The target is a DUF1508 domain-containing protein from Roseomonas.

Target sequence: MLVKQLRPMQDLPEPIEIRVSKEGPGRNSWRWSIWRGTTLVSRAAQGFSGAEAAYEDGRRVLNR

Starting minibinder: SRAFDRLVRERGLRLPSSQARAAREAIRRVQARTPARVEAVSFSPSRRLLIVRLRTPDGIAVIFVDGSNARGVVVFDSGDSFSFEFKIDPDDLQ

The predicted pose of the binder on its target:
Amino acid sequence: MLVKQLRPMQDLPEPIEIRVSKEGPGRNSWRWSIWRGTTLVSRAAQGFSGAEAAYEDGRRVLNR
Amino acid sequence: SRAFDRLVRERGLRLPSSQARAAREAIRRVQARTPARVEAVSFSPSRRLLIVRLRTPDGIAVIFVDGSNARGVVVFDSGDSFSFEFKIDPDDLQ
């Protein structure tokens, strides 16, 4: 009956994090993605010229 | 990190203690992987966002330390990255 309360990984809020990576060698190849644990929640629709620009755009999306 | 602390002092940055500590730990983790020199530090008080840029043999590494979410990420030009959490000092929540 209370066994569900003993499954902490399923009962705890999973962290939300922004990841940033360079996806190719060209200009504007930096992209962000937003993850809840291992689940992709959202991904940039466009590339950015650097990691800072990508991160800041992802952060703006996360904070909406 | 001597270079990080010097840049913070030279630029007159007033960093929340927990974010500064998290940044130093992240720098140490980068330097454990590759030679790295702290090149720039910036802080936005209104966004509670601390950014550290490092020069490495393979390019740039950037550390983002987000005081609003108590989380950070390190990103390398190679495309590798890693995330981390840190504890916010209660005094930093003023």
């Amino acid at each position: 009956m209370l066994v569900k309360q003993l499954r902490p990984m399923q009962d705890l809020p999973e962290p939300i994090e922004i990841r940033v990576s360079k996806e190719g060698p060209g200009r504007n190849s930096w992209r962000w993605s937003i993850w809840r644990g291992t689940t992709l929640v959202s991904r940039a629709a466009q590339g950015f010229s650097g990691a800072e620009a990508a991160y800041e755009d992802g952060r703006r999306v996360l904070n909406r | 990190s001597r270079a990080f602390d010097r840049l913070v002092r030279e630029r007159g940055l007033r960093l929340p203690s927990s974010q500064a500590r998290a940044a130093r730990e992240a720098i140490r983790r980068v330097q454990a992987r590759t030679p790295a020199r702290v090149e720039a530090v910036s802080f936005s008080p209104s966004r509670r966002l601390l950014i550290v840029r490092l020069r490495t043999p393979d390019g740039i590494a950037v550390i983002f330390v987000d005081g609003s979410n108590a989380r950070g990420v390190v990103v390398f030009d190679s495309g590798d990255s890693f995330s981390f959490e840190f504890k916010i000092d209660p005094d930093d929540l003023q």

All structures and binding outcomes here are computed predictions, and none comes from an experiment.

## Mutant 1: Ser42Arg

Ser42, on the binder's first strand, has no steady contact with the target. Changing it to arginine is computed to be unfavorable, so the starting design remains the parent. The mutant cannot be placed reliably on the target, leaving no contacts to explain the result.

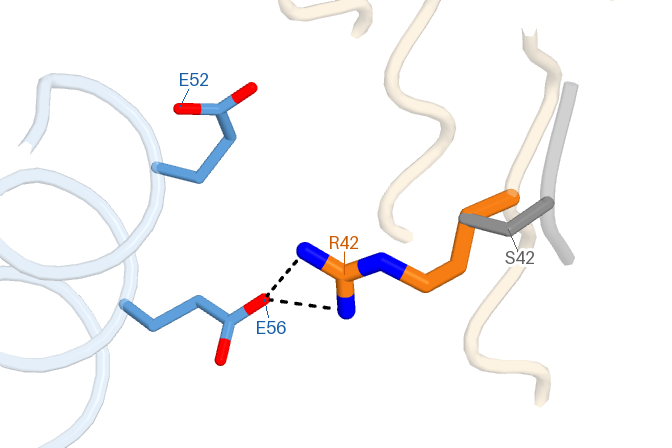
Ser42Arg, with the old side chain in gray, the new one in orange, and target residues Glu52 and Glu56 in blue. Throughout, dashed lines are the polar contacts of just the one model drawn; only those that persist from model to model count as bonds in the text.

## Mutant 2: Phe64Val

On the binder's third strand, Phe64 rests against the target's helical residues Ala51, Glu52 and Tyr55. Valine here is computed to be strongly unfavorable. No dependable binding arrangement emerges, probably because valine cannot fill the space the ring leaves.

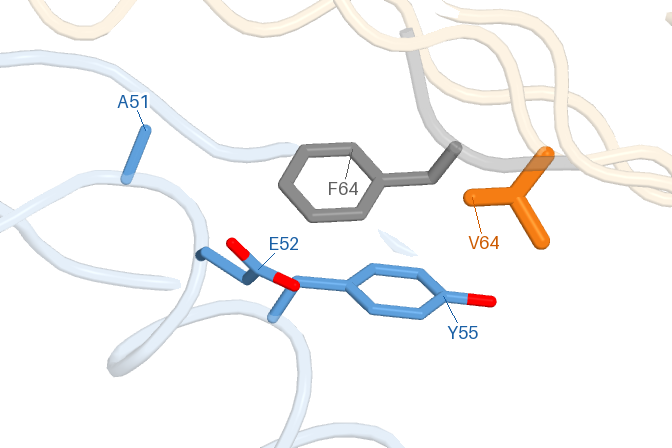
Phe64Val beside target residues Ala51, Glu52 and Tyr55.

## Mutant 3: Val73Leu

Val73, on the binder's fourth strand, touches target Tyr55. The change to leucine is computed to be favorable, and this mutant becomes the parent. Leucine keeps that contact and reaches Arg19 and Val20 on a target strand, while binder Val75 picks up target Ala51. The longer hydrophobic side chain seems to span the gap between helix and strand.

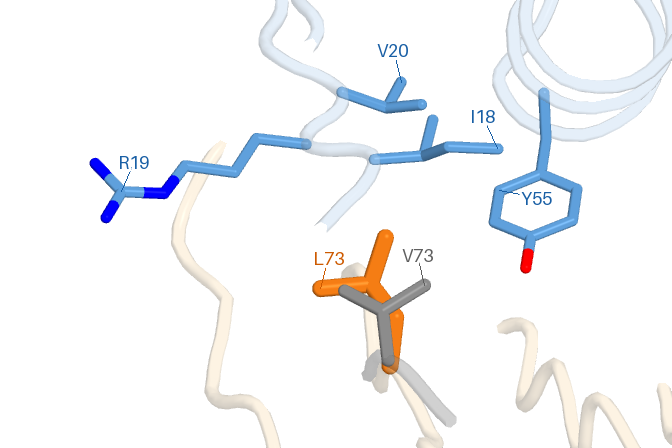
Val73Leu among target residues Ile18, Arg19, Val20 and Tyr55.

## Mutant 4: Asp66Tyr

The binder's third-strand Asp66 forms a salt bridge with target Arg59. Putting tyrosine there is computed to be highly unfavorable. The complex becomes uncertain, plausibly because a bulky, neutral ring both removes the charge pairing and crowds the site.

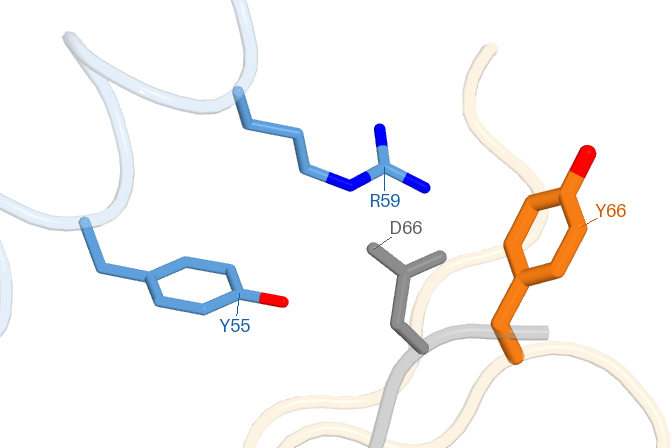
Asp66Tyr laid onto the parent's pose, with target Tyr55 and Arg59.

## Mutant 5: Leu49Val

Leu49, on the binder's second strand, lies against target Tyr55 and Arg59. Shortening it to valine is computed to be unfavorable. Valine still meets Arg59 but loses Tyr55, suggesting that reaching the target's aromatic ring matters.

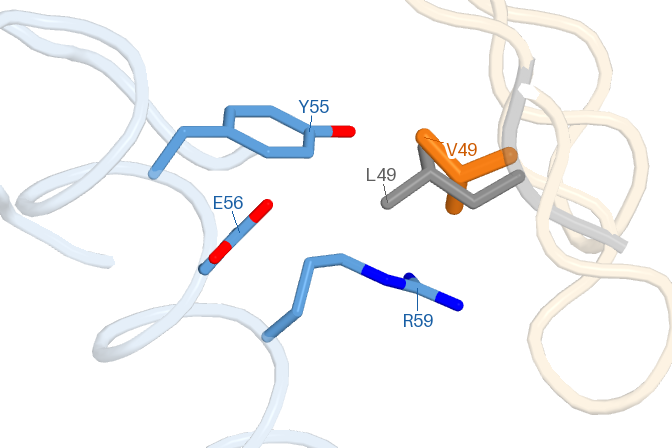
Leu49Val near target Tyr55, Glu56 and Arg59.

## Mutant 6: Val62Tyr

Tyrosine replaces the binder's Val62, a third-strand residue touching target Glu52. The change is computed to be about neutral and is not kept. The ring adds contacts with target Trp30 and Ala51, but binder Leu73 loses target Val20 and binder Val75 loses target Ala51. Gains and losses may cancel.

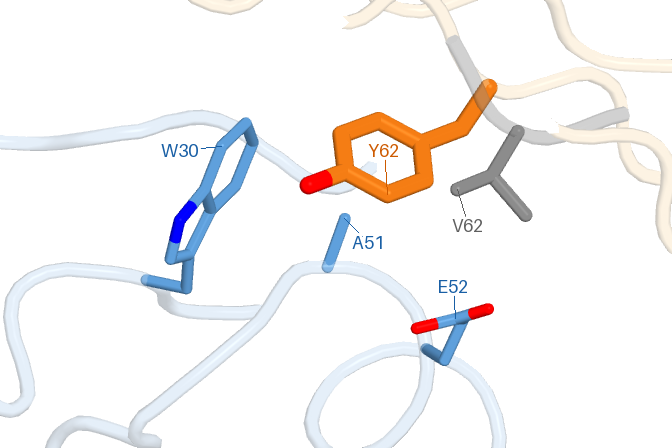
Val62Tyr with target Trp30, Ala51 and Glu52.

## Mutant 7: Phe64Ser

In the current parent, binder Phe64 presses against target Glu52 and Tyr55. A serine in its place is computed to be very unfavorable. As with valine, no trustworthy complex results, which points to a need for a large nonpolar surface against the helix.

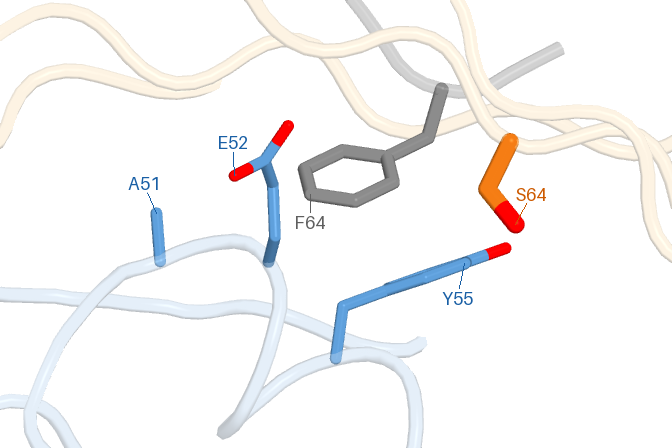
Phe64Ser facing target Ala51, Glu52 and Tyr55.

## Mutant 8: Ser42Arg

Binder Ser42, still without a steady partner, changes to arginine in the parent carrying Leu73. This is computed to be favorable and is carried forward.

Arg42 forms a salt bridge with target Glu56. Binder Ile51 moves from target Glu52 to Glu56, and binder Leu49 and Ser68 lose their contacts with target Arg59. Positive charge should suit this acidic patch, yet the same change was unfavorable before Val73Leu. Perhaps the salt bridge helps only once the binder is better seated.

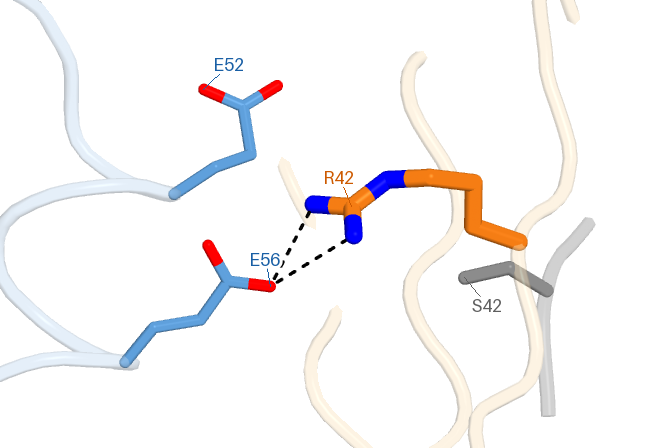
Ser42Arg alongside target Glu52 and Glu56.

## Mutant 9: Asp77Phe

Asp77 sits in a binder loop, just grazing target Lys22 and Trp30. Phenylalanine at this position is computed to be strongly unfavorable. The binder's placement becomes unclear, and such light contacts do not explain why. The loop may depend on aspartate for its shape.

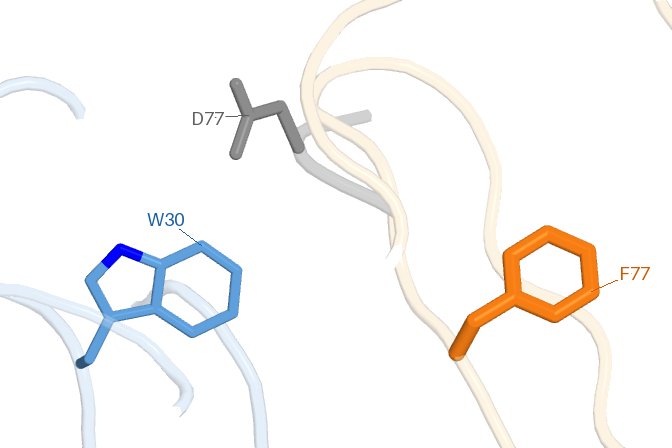
Asp77Phe overlaid on the parent's pose, near target Trp30.

## Mutant 10: Asp66Gly

Glycine removes the side chain of binder Asp66, which lies against target Arg59 and pairs with its charge. The result is computed to be unfavorable. Gly66 only brushes Arg59, and binder Arg47 loses its backbone hydrogen bond to that residue. Binder Arg42 and Ile51 gain contacts with target Glu52, and binder Leu49 regains target Arg59, but these apparently cannot replace the lost salt bridge.

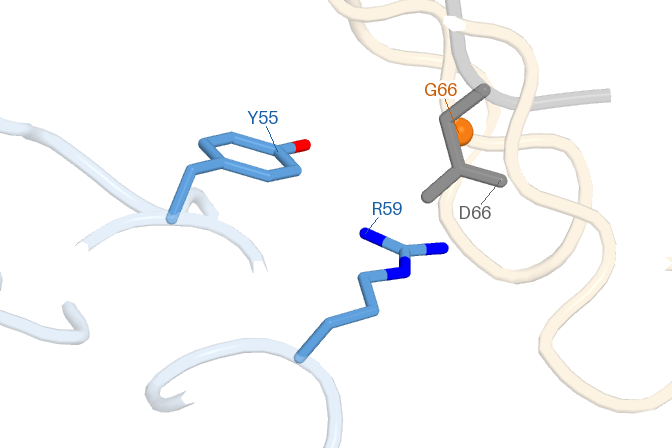
Asp66Gly next to target Tyr55 and Arg59.

## Mutant 11: Arg71Tyr

From the binder's fourth strand, Arg71 lies along target Glu17 and makes a salt bridge with it. Swapping in tyrosine is computed to be highly unfavorable. No reliable bound structure emerges, possibly because the target's acidic side chain loses its positive partner.

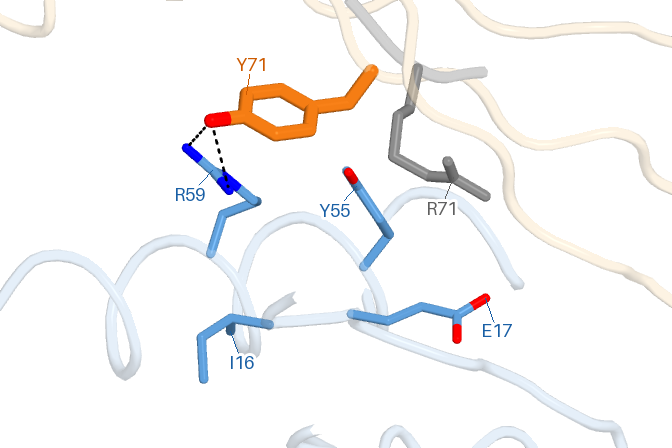
Arg71Tyr with target Ile16, Glu17, Tyr55 and Arg59.

## Mutant 12: Leu73Ser

Binder Leu73 nestles against target Val20 and Tyr55. Its replacement by serine is computed to be very unfavorable. Serine scarcely reaches Tyr55 and misses Val20, although binder Ile51 gains target Glu52. The order of leucine, valine and serine suggests that this site rewards hydrophobic reach.

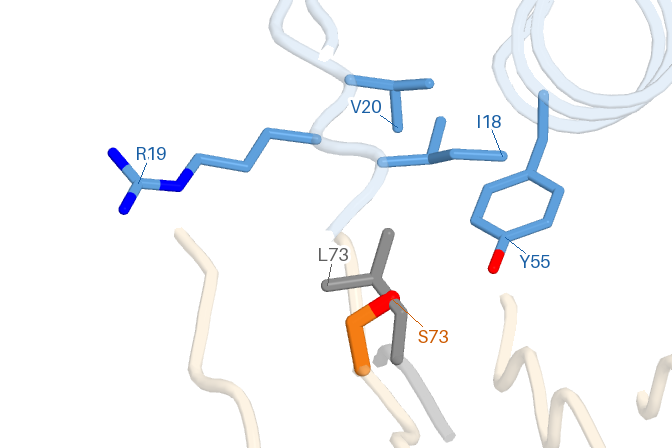
Leu73Ser amid target Ile18, Arg19, Val20 and Tyr55.

## Mutant 13: Leu49Ser

This mutant puts serine in place of binder Leu49, whose target partner is now Tyr55. It is computed to be strongly unfavorable, with no convincing placement of the binder. Being polar as well as short, serine likely gives up more hydrophobic contact than valine does.

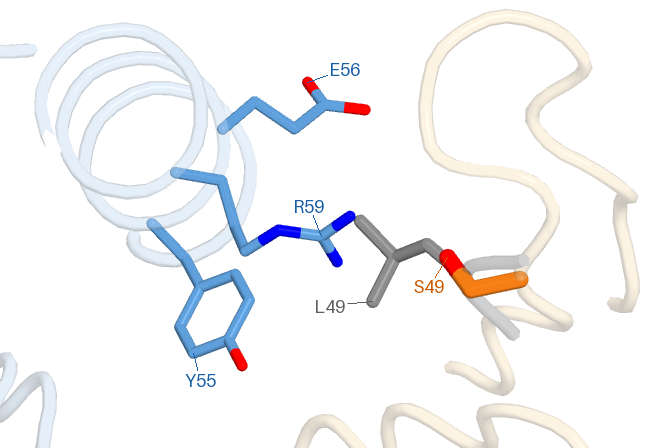
Leu49Ser superimposed on the parent's pose, with target Tyr55, Glu56 and Arg59.

## Mutant 14: Ser83Asn

Ser83, on the binder's fifth strand, makes glancing contact with target Glu17. Asparagine is computed to make little difference, so the parent stays. Asn83 leans on Glu17 and hydrogen-bonds to the backbone of target Ile18. Binder Arg42, Leu49 and Ile51 also gain contacts, while binder Phe64 loses target Ala51. Extra contacts alone evidently do not ensure better predicted binding.

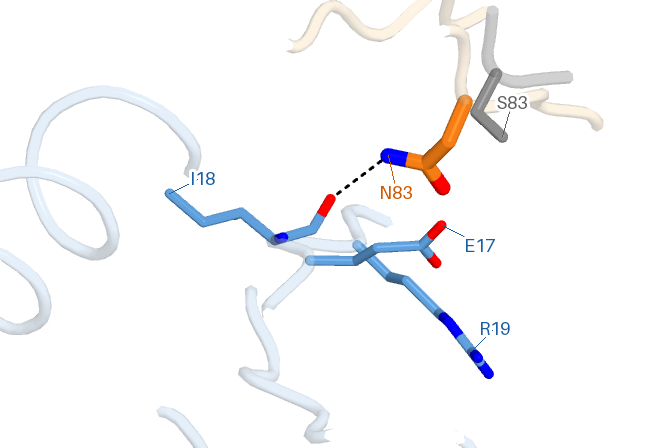
Ser83Asn by target Glu17, Ile18 and Arg19.

## Mutant 15: Ile51Leu

The binder's second-strand Ile51 touches target Glu56. Exchanging it for its isomer leucine is computed to be unfavorable. Leu51 meets target Glu52 instead, and binder Val75 gains target Ala51. The contacts give no clear cause, though isoleucine's branching near the backbone generally suits strands better.

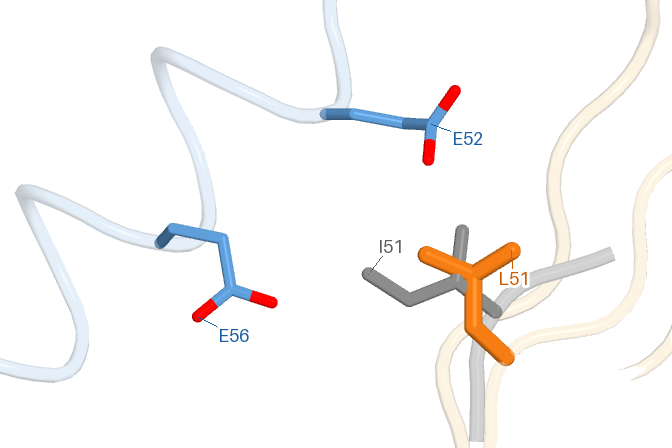
Ile51Leu near target Glu52 and Glu56.

## Mutant 16: Asn69Leu

Asn69, in a binder loop, has no lasting contact with the target. Leucine here is computed to be favorable, making this mutant the parent. Leu69 settles against target Ile16, Ile18 and Leu62, probably covering a hydrophobic patch that polar asparagine suits poorly. Binder Arg42 and Ile51 also gain target Glu52, and binder Ser68 recovers its hydrogen bond to target Arg59.

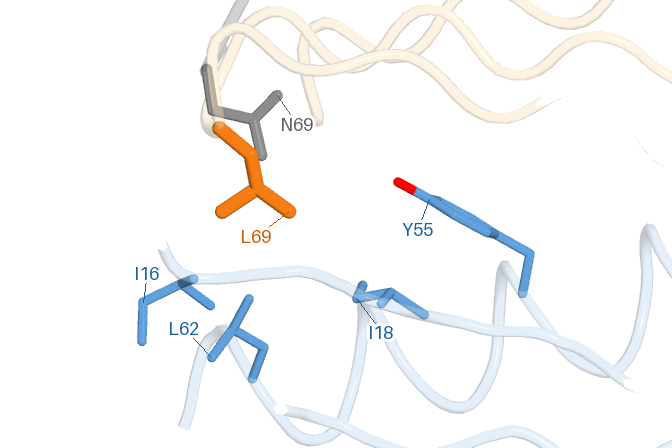
Asn69Leu with target Ile16, Ile18, Tyr55 and Leu62.

## Mutant 17: Gly72Val

Gly72, on the binder's fourth strand, makes no consistent target contact. Changing it to valine is computed to be highly unfavorable. Valine finds no partner either, but the binder shifts: its Leu49 leaves target Tyr55, and its Arg42 and Ile51 leave target Glu52. Binder Arg71 ends up near the like-charged target Arg59. The added side chain may disturb the binder's own structure.

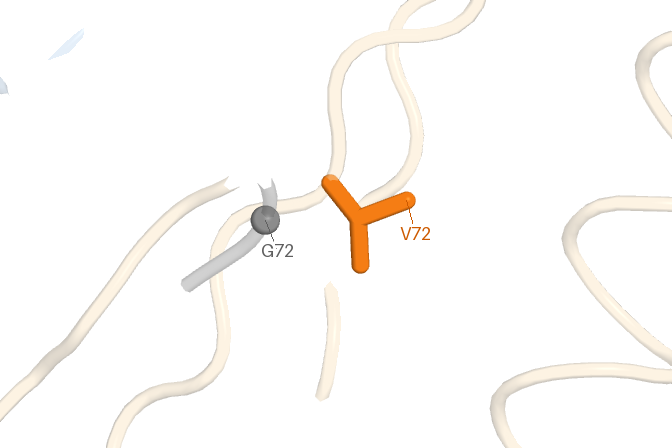
Gly72Val, with no target residue close enough to draw.

## Mutant 18: Arg53His

Arg53, on the binder's second strand, forms a salt bridge with target Glu52. Histidine is computed to be roughly neutral and is not adopted. His53 hydrogen-bonds to the same glutamate, which may be an adequate substitute, even though binder Arg42 and Ile51 lose target Glu56 and binder Val62 loses target Glu52.

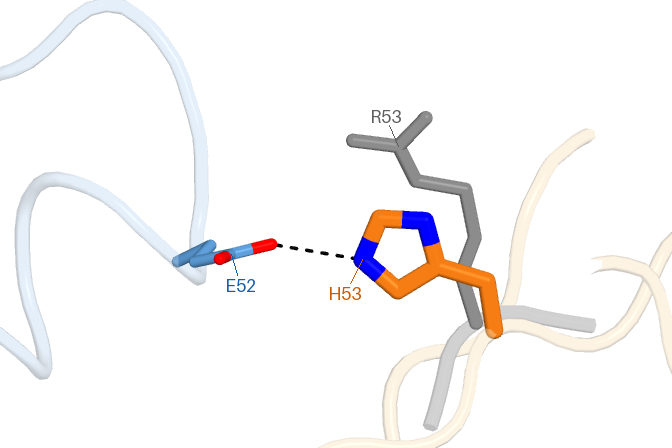
Arg53His beside target Glu52.

## What this target wants

The best design is mutant 16, which combines Val73Leu, Ser42Arg and Asn69Leu. Its binding is computed to be far more favorable than that of the starting design, and its interface is predicted with confidence.

Final sequence: SRAFDRLVRERGLRLPSSQARAAREAIRRVQARTPARVEAVRFSPSRRLLIVRLRTPDGIAVIFVDGSLARGLVVFDSGDSFSFEFKIDPDDLQ

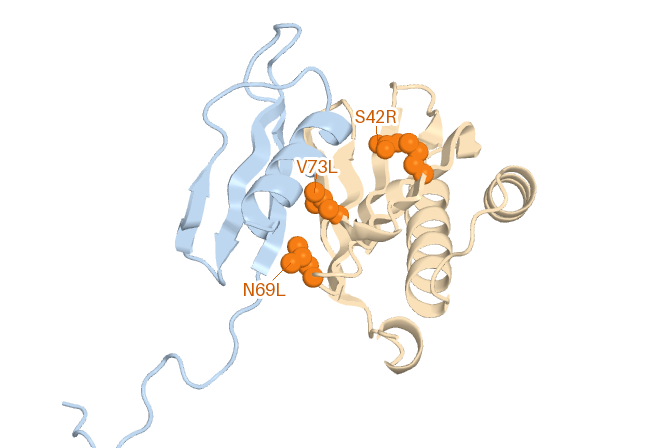
The final complex, with the target pale blue, the binder pale orange and side chains that differ from the start as orange spheres.

The predictions favor a hydrophobic binder face over the target helix bearing Tyr55. That means a large ring at binder position 64, leucines at 49 and 73, and isoleucine over leucine at 51. Another leucine at 69 extends the face onto target Ile16, Ile18 and Leu62.

Around that face, they favor complementary charges: binder Asp66 with target Arg59, binder Arg71 with target Glu17 and, once Leu73 is present, binder Arg42 with target Glu52 and Glu56. Binder positions 53, 62 and 83 tolerate the alternatives tried.

For predicted binding, the things to avoid are shrinking the central hydrophobic residues, removing the charges at 66 or 71, and putting larger nonpolar side chains in place of the binder's Gly72 or Asp77.